# Side-chain swaps in a minibinder against bacterial ferredoxin

Target, bacterial ferredoxin: MAHHTSRHGMDDQMADAIAVVNECHDTCLTTISYCLEHGGEHAKAEHIRLMLDCVDICRTAAAFMLRDSALEGRVCAVCAEVCDACAADCERFTGDERMQACAEVCRRCAESCRQMAASAA

Starting minibinder: DNERIFRRVVRRIERYRERAGRSGDRERARREVVREVMRVLRALYERARRNPGRADAINKLIRLIFLYLLERDPLVNRDAYRAYYEYRRRQ

Structure prediction before any mutation:
Amino acid sequence: MAHHTSRHGMDDQMADAIAVVNECHDTCLTTISYCLEHGGEHAKAEHIRLMLDCVDICRTAAAFMLRDSALEGRVCAVCAEVCDACAADCERFTGDERMQACAEVCRRCAESCRQMAASAA
Amino acid sequence: DNERIFRRVVRRIERYRERAGRSGDRERARREVVREVMRVLRALYERARRNPGRADAINKLIRLIFLYLLERDPLVNRDAYRAYYEYRRRQ
């Protein structure tokens, strides 16, 4: 029997969050490689460290949501904070379409994670 | 039952990853693995739709598959989750 597509708004919200967190995780990983190959300001340690933090927290948030962990909301709150910081950092590279695209993904991820955190509260 | 099905799925995915990895074309290998994962996921989703009493158990199995992929092969996980979620929304 097919269930109403909006019968559980939380289910759709979580599925969206997992999808965008997965996307953000992958985008940050590949963008790190791009930055290291580019060199210069792109390869500065503080920038790379923040992107690695984003990679790690996104993976963790996905795992917590998939397990229905009791603390998934708090993890998503941290993920949103890290993704916003990563986005702002990537946005500093004006004129670099690759970095701007990464920032856009991070912003979408942060928004979805904030919604998950708010729903858990 | 879910444990047995899950182990079979994992063995299928790992065997396919091994064979695909020998080709050296990592992008093609990833696409092939994602295709196989999606065949499994679609079958499970349709089984859950036809058997409402089993739907919760089947959905947990699907989540377990994604937990496995997240740990084992994050890029396959990303692509498979996106494809599966899009497929599910169209139903």
């Amino acid at each position: 029997m097919a269930h109403h597509t909006s019968r559980h708004g939380m289910d759709d919200q979580m599925a969206d969050a997992i999808a965008v967190v997965n996307e953000c995780h992958d985008t940050c990983l590949t963008t790190i490689s791009y930055c290291l190959e580019h060199g210069g300001e792109h390869a500065k340690a503080e920038h790379i460290r923040l992107m690695l933090d984003c990679v790690d927290i996104c993976r963790t948030a996905a795992a917590f949501m998939l397990r229905d962990s009791a603390l998934e909301g708090r993890v998503c709150a941290v993920c949103a904070e890290v993704c916003d910081a990563c986005a702002a950092d990537c946005e500093r590279f004006t004129g670099d379409e690759r970095m701007q695209a990464c920032a856009e993904v991070c912003r979408r991820c942060a928004e979805s994670c904030r919604q998950m955190a708010a729903s858990a509260a | 039952d879910n444990e047995r099905i899950f182990r079979r799925v994992v063995r299928r995915i790992e065997r396919y990853r091994e064979r695909a990895g020998r080709s050296g074309d990592r992008e093609r290998a990833r696409r092939e693995v994602v295709r196989e994962v999606m065949r499994v996921l679609r079958a499970l989703y349709e089984r859950a739709r036809r058997n409402p009493g089993r739907a919760d158990a089947i959905n947990k199995l699907i989540r377990l598959i994604f937990l496995y992929l997240l740990e084992r092969d994050p890029l396959v996980n990303r692509d498979a989750y996106r494809a599966y979620y899009e497929y599910r929304r169209r139903q």

All structures and outcomes here are computed predictions, and none has been tested experimentally.

## Y81F

With Y81F in the binder's helix 4, computed binding goes up sharply. F81 keeps the tyrosine's packing against target A15, I18 and A19 and adds M10, so this nonpolar patch probably suits a ring without a hydroxyl. Binder R88 gains a hydrogen bond to the target's M10 backbone, while binder R63 loses its salt bridge to target D68. This variant becomes the reference, the running best on which new swaps are made and judged.

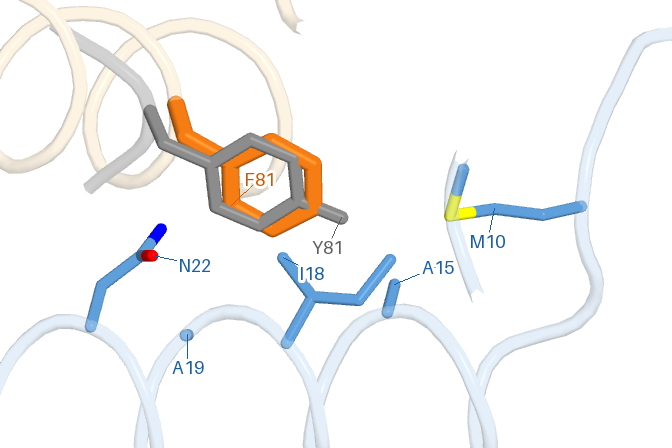
Y81F beside target M10, A15, I18 and A19, with the old side chain gray, the new one orange and target residues blue. Here and below, any dashes link polar atoms that lie close in one sampled model; the text counts only contacts that most of the models share.

## L67I/R88F

L67I/R88F ranks lower than the reference and is dropped. In helix 3, I67 still touches target L66 and R67 but loses A63. In helix 4, F88 meets target R7 and H8 but gives up the arginine's bonds to target M10 and D12. Either loss could be responsible.

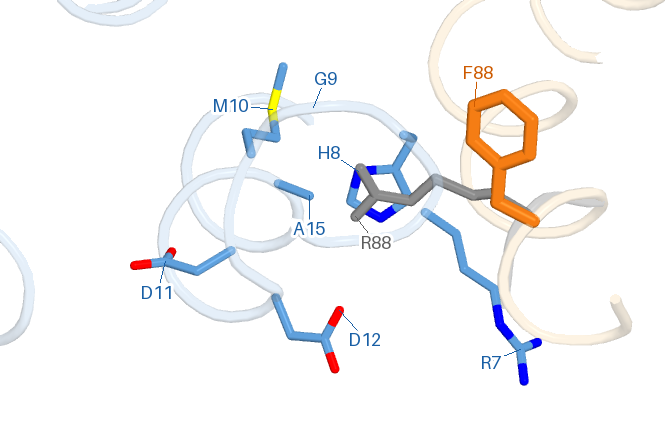
R88F near target R7, H8, M10 and D12.

## P74Q

P74Q is predicted to weaken binding greatly, so the reference stands. The proline in helix 4 rests against target H25. With glutamine, the binder cannot be placed reliably, leaving no contacts to explain the result.

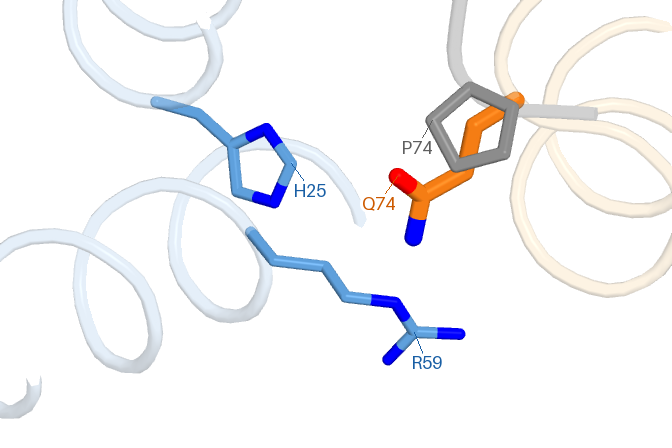
P74Q with target H25 and R59.

## P74A/R88H

The pair P74A/R88H is expected to hurt and is not kept. A74 only grazes target H25, and H88 has no stable partner, probably being too short and too weakly charged to replace arginine at target D12. A new hydrogen bond from binder R63 to the target's G9 backbone apparently does not compensate.

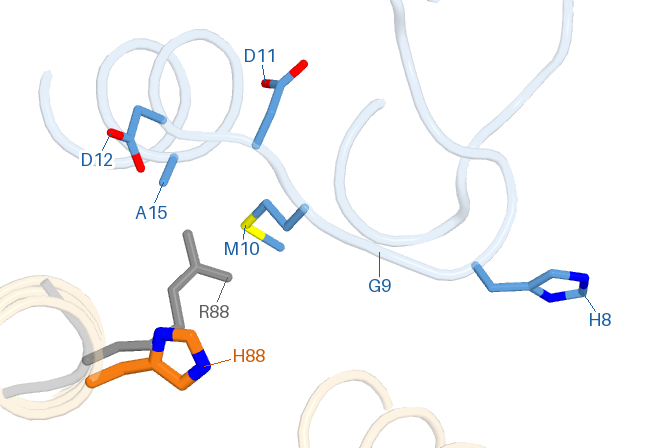
R88H near target M10, D11 and D12.

## L70F/N77Y

L70F/N77Y ranks higher and becomes the reference. In helix 3, F70 keeps target R59 and A63 and trades A62 for L66. In helix 4, where N77 hardly reached target N22, Y77 hydrogen-bonds to it and lies against both N22 and L66.

The binder also shifts. Its N59 pairs backbone to backbone with target M10, its I62 meets M10, and its R63 bonds to the target's H8 backbone. Binder F66, L67 and E71 lose their links to target L66, A63 and R59, respectively. The larger rings may favor this new seating, but neither can be credited alone.

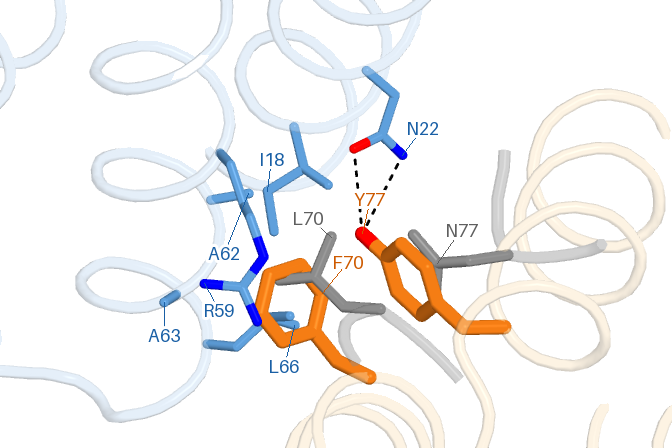
L70F/N77Y with target N22, R59, A63 and L66.

## N2D

N2D leaves computed binding essentially unchanged and is not carried forward. Neither side chain at this helix 1 position makes lasting contact with the target, which fits the neutral result.

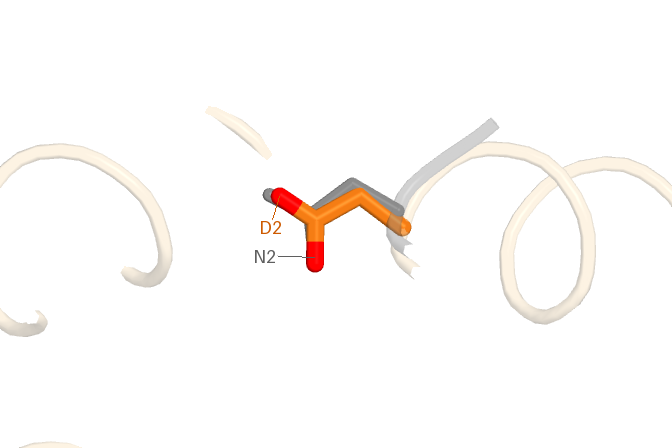
N2D, with no target residue close enough to draw.

## L67M/E71D

Computed binding goes down with L67M/E71D, and the reference stays. M67 touches target L66 and R67 as leucine does, but the shorter D71 in helix 3 loses the salt bridge to target R67. Binder I62 and R63 also slip off target M10 and M14, respectively. These losses may outweigh a new salt bridge between binder R82 and target D26.

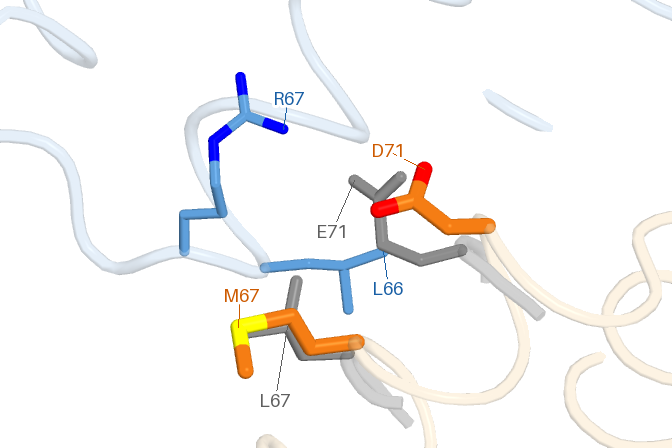
L67M/E71D beside target L66 and R67.

## L67V

L67V is computed to be strongly unfavorable and is discarded. Valine still reaches target L66 and R67, yet binder N59, I62 and R63 all lose contacts with target M10. Leucine's extra length may hold helix 3 where it can engage that target loop.

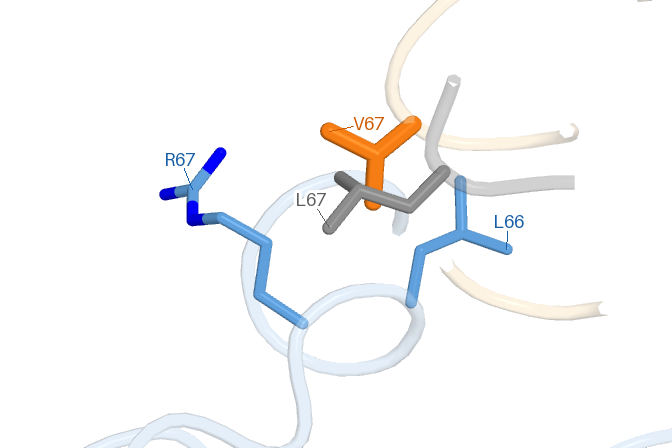
L67V beside target L66 and R67.

## Y45V/P74Q

Y45V/P74Q is predicted to strengthen binding, and both swaps enter the reference. Position 45 in helix 2 has no stable target contact before or after. P74 by now has none either, whereas Q74 lies against target R59. Binder F66 gains target M10, and binder R78 gains a hydrogen bond to target H25.

P74Q alone ranked far lower on an earlier reference. The intervening shift in pose may have made glutamine useful, though Y45V could also contribute.

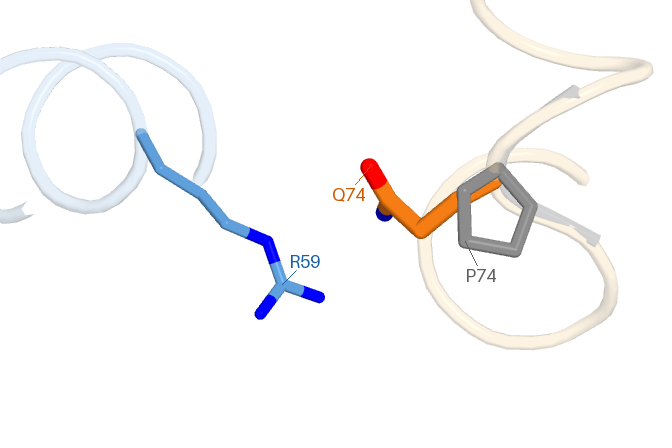
P74Q beside target R59.

## F81Y/R88L

The variant F81Y/R88L ranks far lower and is rejected. Y81 hydrogen-bonds to the target's A15 backbone but no longer covers M10. L88 touches target H8 in place of the arginine's contacts with M10, D11, D12 and A15. Binder N59 and I62 also release target M10, so a loosened hold on this loop probably outweighs the new contacts elsewhere.

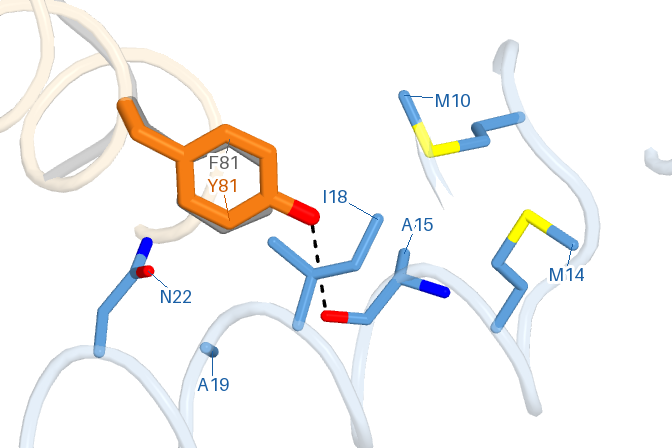
F81Y among target M10, A15, I18 and A19.

## N59G/Q74Y

N59G/Q74Y is expected to hurt, leaving the reference in place. Y74 adds target H25 to its contact with R59, but G59 in helix 3 only brushes the target loop and loses the backbone bond to M10. Glycine can form such a bond in principle, so its flexibility or lack of side-chain packing may be at fault, although Q74Y could share the blame.

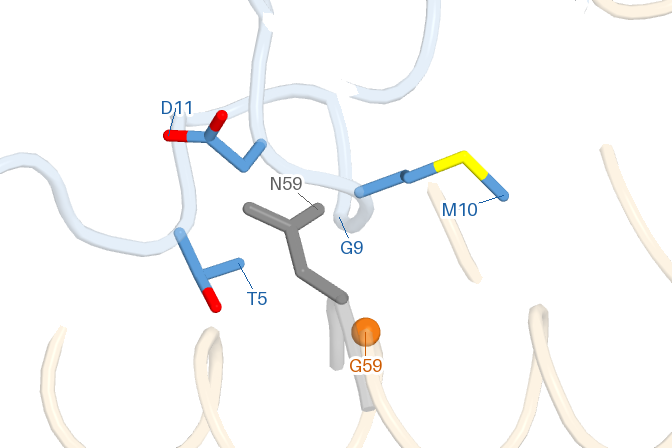
N59G near target T5, G9 and M10.

## D25N/F70H

D25N/F70H lowers computed binding and is set aside. Binder position 25 sits in a loop and has no stable target contact in either form. H70 keeps target A63 and L66 but loses R59, suggesting that a smaller, more polar ring covers this surface less well.

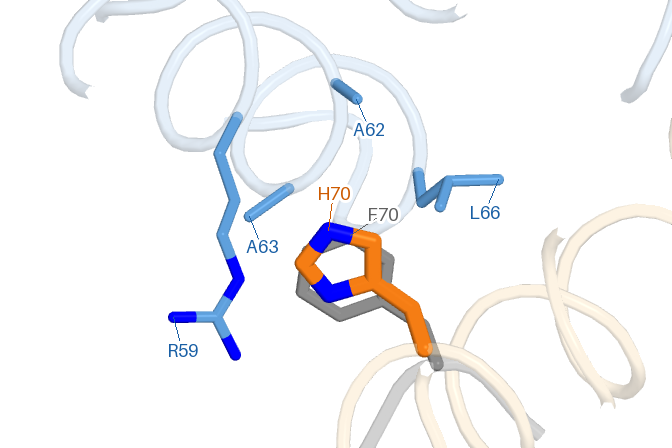
F70H with target R59, A63 and L66.

## R78L/R88K

R78L/R88K is computed to be unfavorable, so both arginines stay. In helix 4, L78 still touches target N22 but cannot make the hydrogen bonds to N22 and H25 or the salt bridge to D26. K88 preserves the salt bridge to target D12 while losing M10, D11 and A15. Each swap supplies only part of what arginine offers, which plausibly explains the drop.

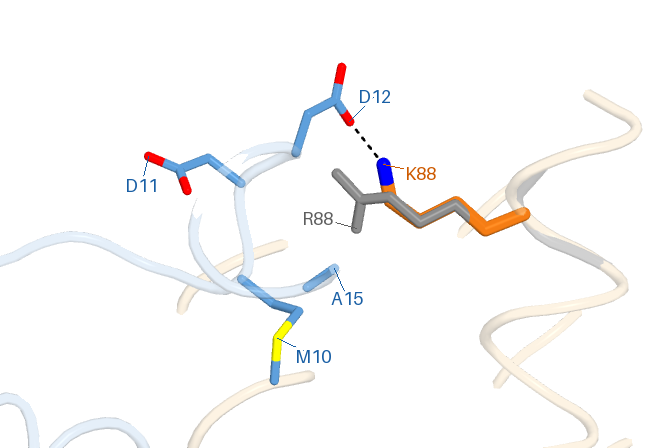
R88K near target M10, D11, D12 and A15.

## F70L/E71K

With F70L/E71K, computed binding falls steeply, and neither swap is kept. L70 retains only target A63, and K71 puts a positive charge near target R67, where repulsion is likely. Binder F66 and L67 regain target L66 and A63, while binder N59 and I62 leave target M10, resembling a partial return to the earlier pose.

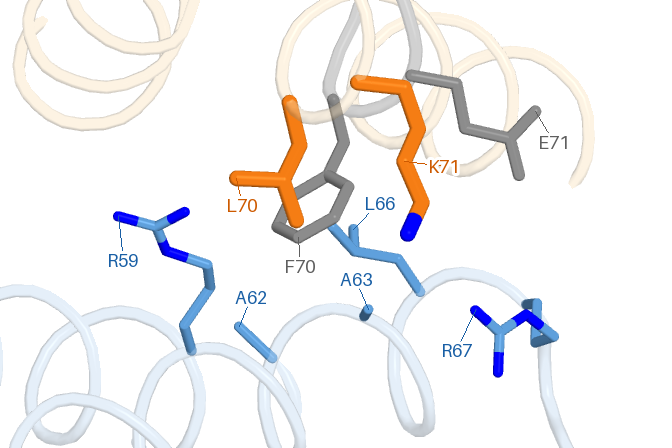
F70L/E71K with target R59, A63, L66 and R67.

## E18R/R88L

E18R/R88L ranks far below the reference and is dropped. Position 18 in helix 1 makes no lasting target contact either way. L88 only skims target H8 and A15, losing the bonds to M10 and D12. Binder N59 and I62 also lose target M10, and binder F81 loses target A15. The contacts point to R88L, though it is not tested alone.

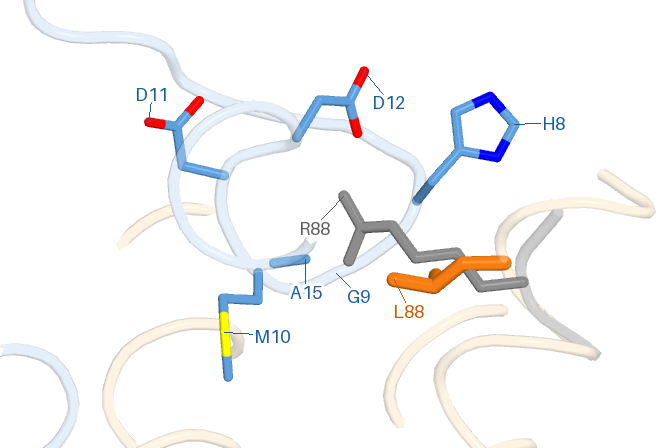
R88L near target H8, M10, D12 and A15.

## V33L/F70H

V33L/F70H is predicted to weaken binding, and the reference holds. Neither residue at position 33 in helix 2 engages the target steadily. H70 again loses target R59, and binder F66 comes off target M10. A similar decline with a different companion swap makes histidine the likelier cause.

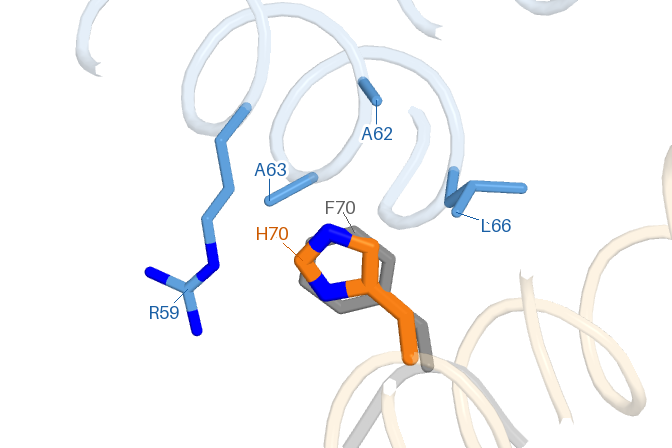
F70H beside target R59, A62, A63 and L66.

## R63I

R63I is expected to hurt severely and is not adopted. From helix 3, the arginine hydrogen-bonds to the backbones of target H8 and L66 and lies along G9, M10, M14, L66 and D68. Isoleucine keeps only target G9 and M10, and binder N59 loses its hold on both. The arginine appears to tie the target's loop to the helix bearing L66, which a short nonpolar side chain cannot do.

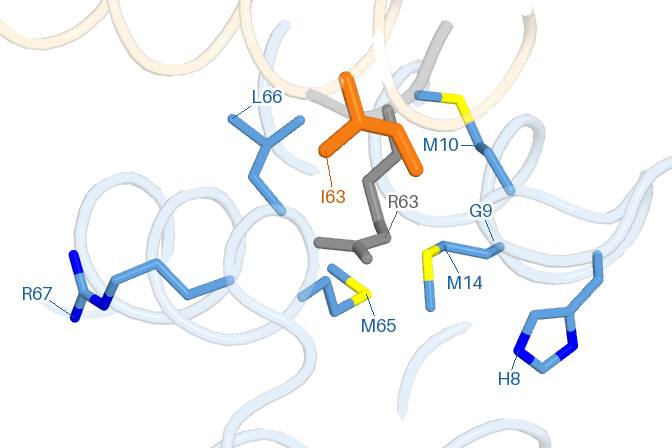
R63I among target H8, G9, M10, M14 and L66.

## Y45V/L70F/P74Q/N77Y/Y81F together

The best design overall carries these swaps and ranks far above the start, with a confidently predicted interface.

Its sequence is: DNERIFRRVVRRIERYRERAGRSGDRERARREVVREVMRVLRALVERARRNPGRADAINKLIRLIFLYLFERDQLVYRDAFRAYYEYRRRQ

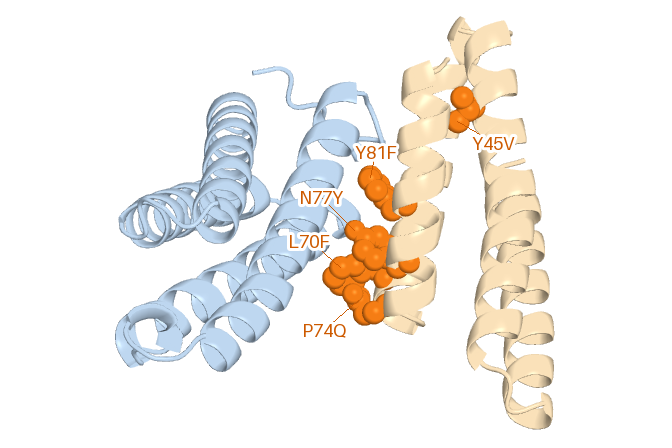
The whole final complex, with the target pale blue, the binder pale orange and side chains that differ from the start as orange spheres.

## What this target wants from a binder

The predictions favor a binder whose helices 3 and 4 cover the target's helical surface and hold its loop around M10. Most large drops in computed binding coincide with binder N59 and I62 losing that methionine.

For packing, they favor phenylalanine over tyrosine at binder position 81, facing target M10, A15, I18 and A19, and leucine at 67, against target L66 and R67. The binder's aromatic F70 and Y77, which both meet target L66, are favored as a pair. Glutamine at binder position 74 is favored only in the later pose, alongside V45.

For polar contacts, they favor binder arginines: R63 for the backbones of target H8 and L66, R78 for target N22, H25 and D26, and R88 for target M10 and D12. Only R63 is tested in isolation, but every variant replacing R88 ranks lower. Binder Y85 bonds to target D16 and remains untested.

On the binder, the predictions argue against valine at 67, histidine at 70 and replacing those arginines. With less certainty, since the swaps come in pairs, they also disfavor glycine at 59 and either a shorter acid or a positive charge at 71.